# Mutating a minibinder against the ATP synthase epsilon chain

The target is the ATP synthase epsilon chain from Eubacteriales, possibly one domain of it. All structures and binding outcomes here are computed, not measured.

Target sequence: MAELFTLRVVTPERVFCDEPVKMAELVTTEGQIGIYAGHVPTAAVVSPGILKIHWQDKVREASLMAGFIQILPETVTILAEAAEWPEEIKKQSSSAGGGYSR

Starting design: MSEEEEILPEMEEIARELRRKYRGNPGEVARLVRELLKLARRFLRLVPRRFRRRRRRRRRRRHSEEYLKMMEEVLEILQEAQEILARFYRRR

Co-folded model of the target and the binder:
Amino acid sequence: MAELFTLRVVTPERVFCDEPVKMAELVTTEGQIGIYAGHVPTAAVVSPGILKIHWQDKVREASLMAGFIQILPETVTILAEAAEWPEEIKKQSSSAGGGYSR
Amino acid sequence: MSEEEEILPEMEEIARELRRKYRGNPGEVARLVRELLKLARRFLRLVPRRFRRRRRRRRRRRHSEEYLKMMEEVLEILQEAQEILARFYRRR
């Protein structure tokens, strides 16, 4: 049984993620870090990079822009300028198919 | 007053406005939070650079304490902002 913590990722436009997860990896100004449940309380500055999230049964990567992270034993909160899943990037490109000018 | 000391009062003012407007329109809430993030990033670029360049001065210890205190206040403002955002988008 994996120990979980709540990962909340918020941007000015939305709540990107607010779920129990096993582990999260991201880039900070002091280097790449991995966070598990029970991590000592800390805060850091998020650098643009990949946010890798490990749920119990799946792993996904998201792009994460600059921001700030607060780590507590049961809750990890990120406030970032932007966060996107890979399919959101592809969806932007394919949405150009809305050529109603025909 | 140093540049970083001027940023914190501006962030506090924006945080007060955000608290008043968390039930407002999404564009205004997002704009205020983006301004907070911009100011926080500017603060963090300025303070570490100044701390490194002057850490050997006789004021090094005092500057370090001021930096940490201001950093804590910046982080508290950002934490409050994300809580307001989360409530705002969850209630919509």

The 92-residue binder, our initial lead, lays its second and third helices across the target's strands. On helix 2, V33, L37, A40 and L44 cover a nonpolar patch formed by target P12, V45, F68 and L79, while R34 and R41 form salt bridges with target E13 and E81. On helix 3, Q79 and Q82 hydrogen-bond to target Q70 and R8, Y89 bonds to the backbone of target P12 and E13, and R90 pairs with target D18.

## Trial 1

With A30->V + V33->I + R41->L + R90->H, the binder is predicted to bind less avidly. L41 still touches target E81 but cannot pair with its charge, H90 loses target D18, and I33 loses steady contact. Giving up the salt bridges plausibly contributes.

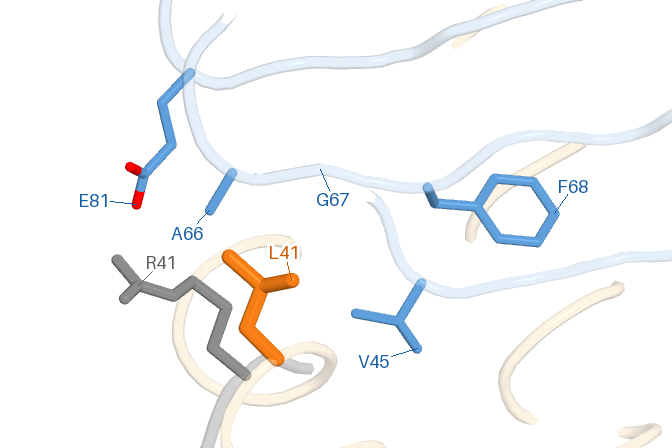
R41->L near target F68 and E81, with the old side chain gray, the new one orange and target residues blue. In every panel, a dashed line is a polar contact in that particular model; the description keeps to bonds found in a majority of the models.

## Trial 2

The A30->V + L37->M + A40->M + A86->N variant is predicted to bind far worse. No reliable pose emerges. The replaced alanines sit against target P12, F68 and R8, so larger side chains may crowd the interface, though no single mutation can be blamed.

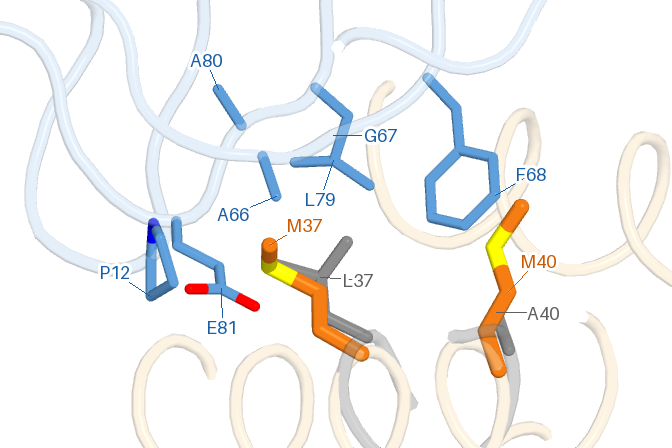
L37->M + A40->M overlaid on the current lead's pose, near target F68 and L79.

## Trial 3

What V33->I + A40->W + Q79->T + Y89->R does to predicted binding is weaken it greatly. The binder's placement becomes uncertain. Tryptophan may be too bulky against target F68, and arginine may not reproduce the tyrosine's fit at target P12 and E13.

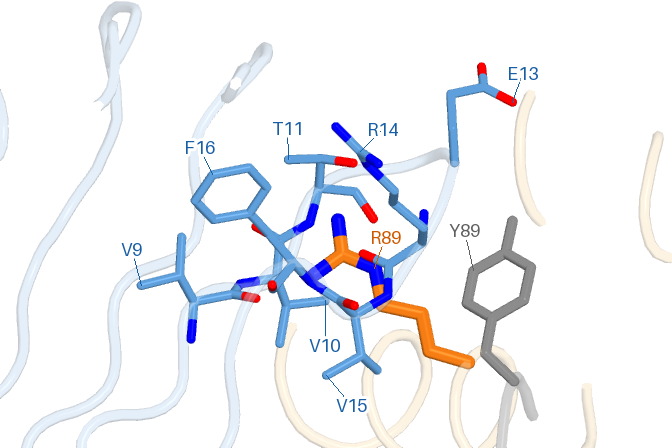
Y89->R overlaid on the current lead's pose, near target E13, R14 and V15.

## Trial 4

Binding is modelled for A30->G + V33->I + Q79->D + L85->M, which hurts it badly. Binder positions 30, 33 and 85 all meet target P12 in the current lead. Reshaping them together may spoil that fit, but there is no dependable pose to check.

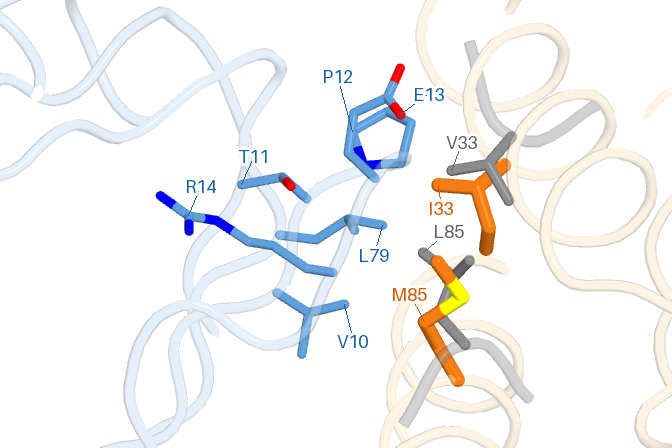
L85->M + V33->I near target V10, P12 and L79.

## Trial 5

With L44->F + L75->F + Q79->N + A86->P, the binder is expected to bind far less avidly. It finds no convincing position on the target. Proline lacks the backbone hydrogen a helix needs and may distort helix 3 opposite target R8, although the other mutations could also matter.

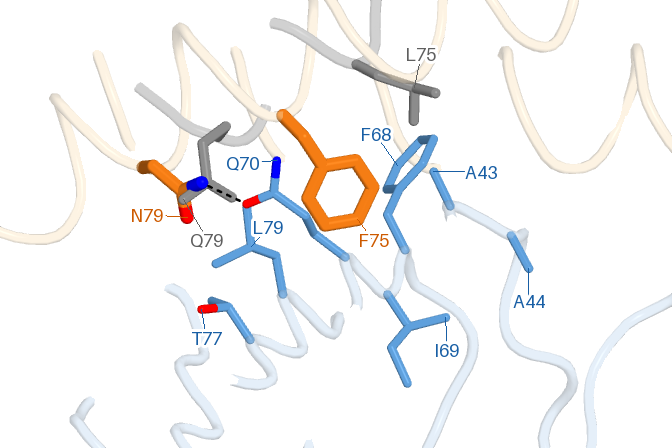
L75->F + Q79->N near target A43, F68 and Q70.

## Trial 6

The R34->V + R41->Q + L44->K + L85->I variant binds far worse in the prediction. Its contacts cannot be assigned with confidence. It removes the positive partners of target E13 and E81 and puts a charge where leucine covered target V45 and F68, both plausible costs.

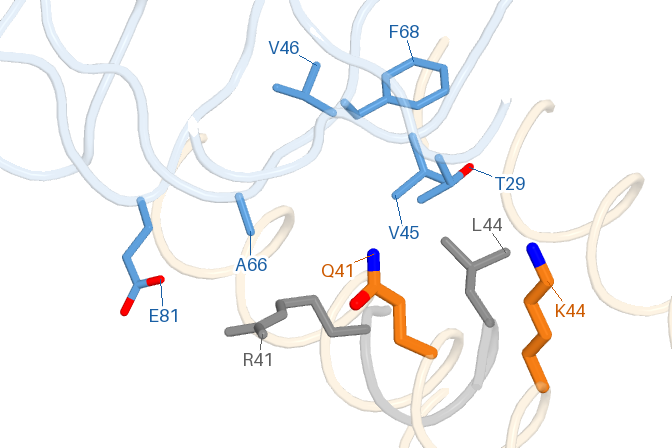
R41->Q + L44->K near target V45, F68 and E81.

## Trial 7

What L44->Y + L78->F does to computed binding is weaken it. Y44 adds a hydrogen bond to the backbone of target A43, and F78 keeps target F68 and L79. However, binder V33 and L37 lose target P12, and Q82 loses target L79. The larger rings may gain locally while disturbing the fit elsewhere.

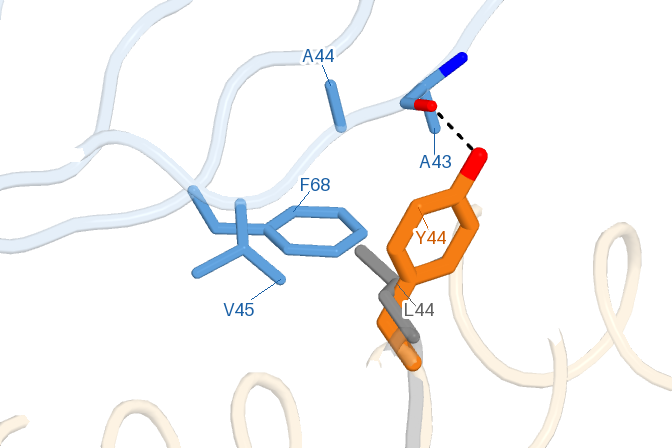
L44->Y near target A43, V45 and F68, with the old binder overlaid on the new pose.

## Trial 8

Binding is modelled for L75->Y + A86->Y, which helps it. Y75 rests on target A43, as leucine did. Where A86 reached only target R8, Y86 spreads over target R8, V15 and D18 and hydrogen-bonds to D18. A ring with a polar tip suits this mixed surface and may explain the gain, although neither mutation is tested alone. Both carry forward into the current lead.

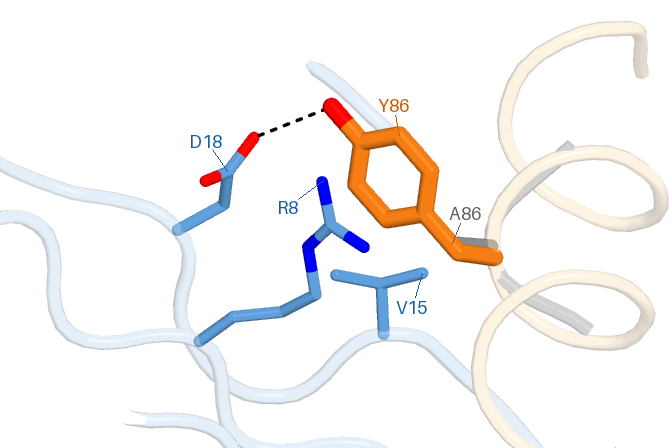
A86->Y near target R8, V15 and D18.

## Trial 9

With R34->V + Y75->N, the binder is predicted to bind less avidly than the current lead. V34 keeps target P12 but loses the salt bridge to target E13, while N75 touches target F68 instead of A43. Either the lost charge or the smaller, polar side chain at 75 could be responsible.

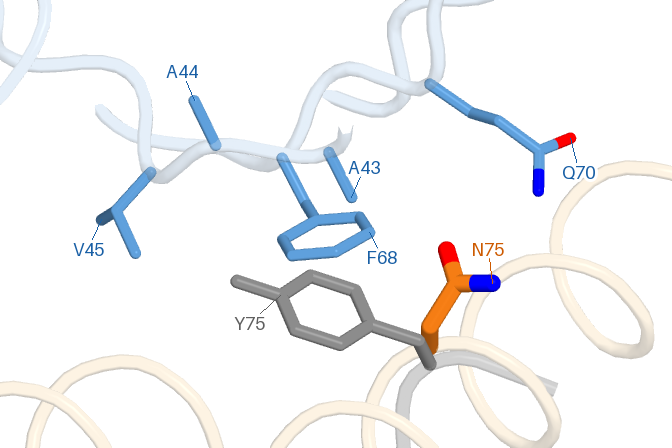
Y75->N near target A43, F68 and Q70.

## Trial 10

The L37->I + Y75->N + L78->T + E83->F variant is computed to bind worse. The binder shifts, I37 reaches target P12 and A80, and N75 and T78 hydrogen-bond to target Q70. Salt bridges from binder E83 to target R8 and from binder R41 to target E81 disappear, and the new contacts apparently do not compensate.

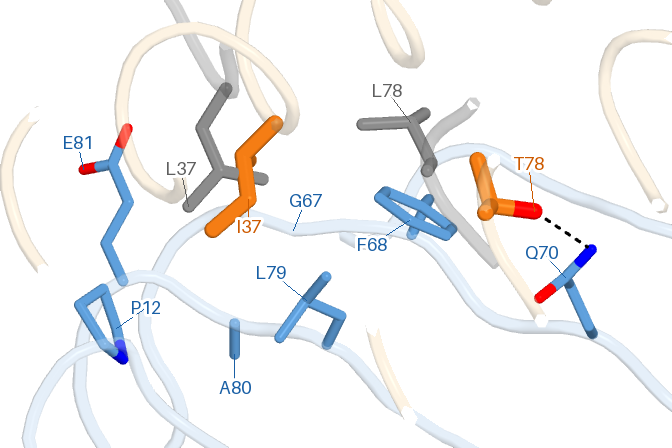
L37->I + L78->T near target P12, F68, Q70 and E81.

## Trial 11

What Y75->L + Q82->R does to predicted binding is weaken it sharply. L75 retains target A43. R82 still lies against target V10, T77 and L79 but hydrogen-bonds to T77 instead of R8. Since L75 only restores the starting residue, a positive charge near target R8 is the likelier cause, though unproven.

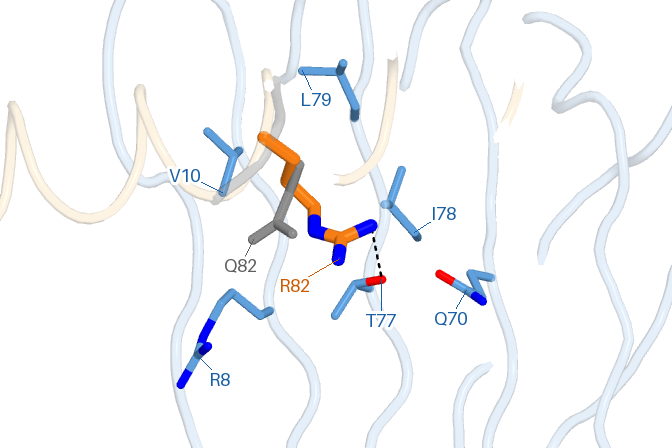
Q82->R near target R8, V10, T77 and L79.

## Trial 12

Binding is computed for A30->L + V33->Q + E83->M + Y86->S, which hurts it severely. No trustworthy pose remains. Methionine cannot form the salt bridge to target R8, serine cannot match the tyrosine's reach, and glutamine brings a polar group toward target P12 and L79. Any of these could contribute.

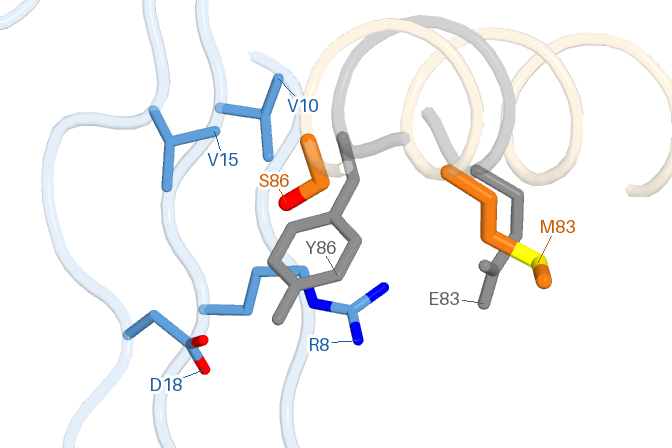
Y86->S + E83->M overlaid on the current lead's pose, near target R8, V15 and D18.

## Trial 13

With L32->I + R58->G + Y89->L + R90->K, the binder is expected to bind less avidly. Binder positions 32 and 58 make no lasting target contact before or after, and K90 keeps target V15. L89 still lies along target E13 and R14 but loses the hydrogen bonds to the P12 and E13 backbone, suggesting that the tyrosine hydroxyl matters.

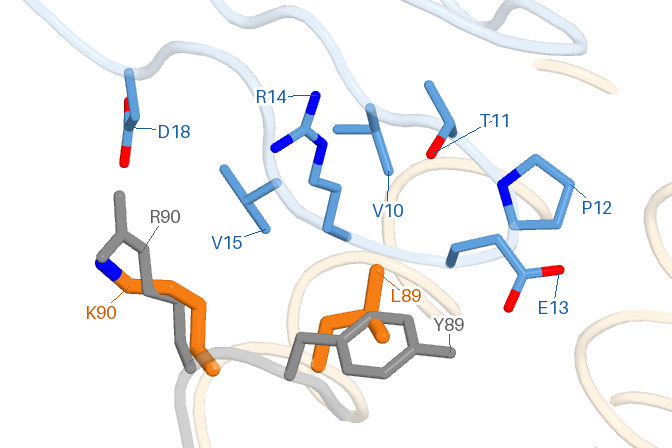
Y89->L + R90->K near target P12, E13, R14 and V15.

## Trial 14

The E73->D + L78->M + Q79->F + F88->A variant is predicted to bind better. F79 gives up hydrogen bonds to target Q70 and T77 and lies across target A43, F68, I69 and Q70. M78 stays on target F68, now joined by binder V74, while positions 73 and 88 remain without steady target contact. Broader nonpolar burial around F79 is a plausible explanation, though not isolated. All four mutations join the current lead.

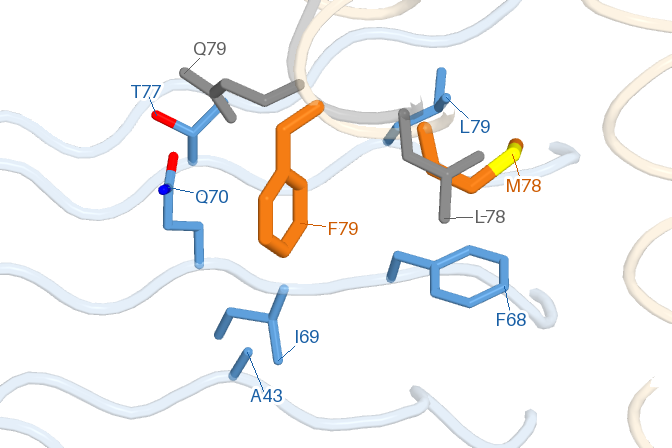
Q79->F + L78->M near target A43, F68, I69 and Q70.

## Trial 15

What R34->Y + Y75->L + Y89->M + R90->Y does to modelled binding is weaken it greatly. Y34 keeps target P12, but L75 loses target A44 and V45, which Y75 reaches in the current lead. M89 loses the backbone bonds to target P12 and E13, and Y90 replaces the salt bridge to target D18 with a hydrogen bond. These losses probably add up.

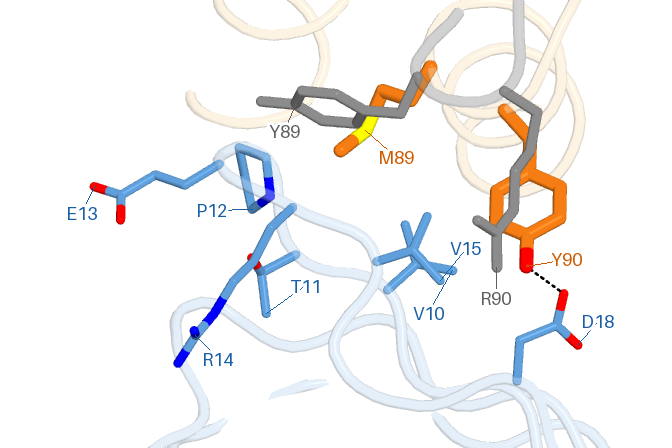
Y89->M + R90->Y near target P12, E13, V15 and D18.

## Trial 16

Binding is modelled for R34->F + R41->F + E83->Y + Y86->H, which hurts it badly. The variant cannot be placed reliably. Removing the charged partners of target E81 and R8, while shortening the side chain that reaches target D18, may leave too little to anchor the helices.

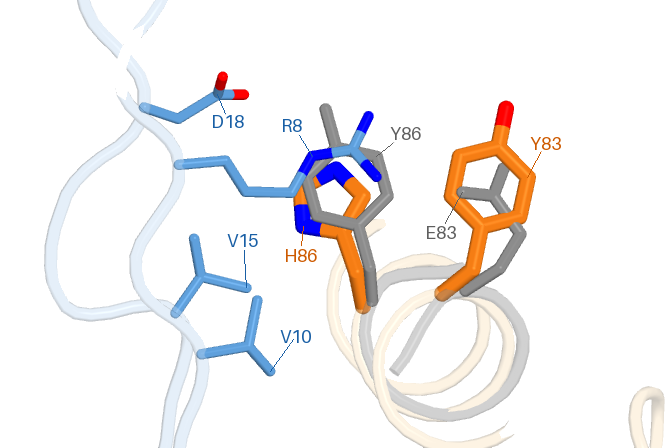
Y86->H + E83->Y overlaid on the current lead's pose, near target R8, V10 and D18.

## Final design

The best design comes from trial 14 and carries E73->D + L75->Y + L78->M + Q79->F + A86->Y + F88->A. It is predicted to bind far better than the start, with a confidently modelled interface.

Final sequence: MSEEEEILPEMEEIARELRRKYRGNPGEVARLVRELLKLARRFLRLVPRRFRRRRRRRRRRRHSEEYLKMMEDVYEIMFEAQEILYRAYRRR

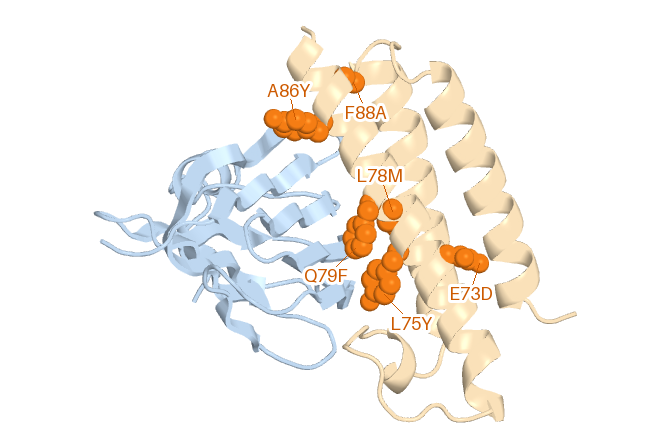
The final complex, with the target pale blue, the binder pale orange and side chains that differ from the start as orange spheres.

## What this target wants

The predictions favor nonpolar cover over target P12, V45, F68 and L79, supplied by binder V33, L37, A40, L44, V74 and M78. They also favor aromatic rings at particular helix 3 positions: Y75 and F79 around target A43 and F68, Y86 across target R8, V10, V15 and D18, and Y89 bonded to the backbone of target P12 and E13.

Around that core, the favored design matches polar partners: binder R41 with target E81, binder Q82 and E83 with target R8, and binder R90 with target D18.

The predictions argue against removing these partners, replacing Y89, enlarging A40, adding positive charge at binder 44 or 82, or putting proline in helix 3. Rings do not help everywhere, as the pair at binder 44 and 78 shows, and extra hydrogen bonds do not guarantee better predicted binding. Because every trial combines mutations, these preferences for individual positions remain inferences.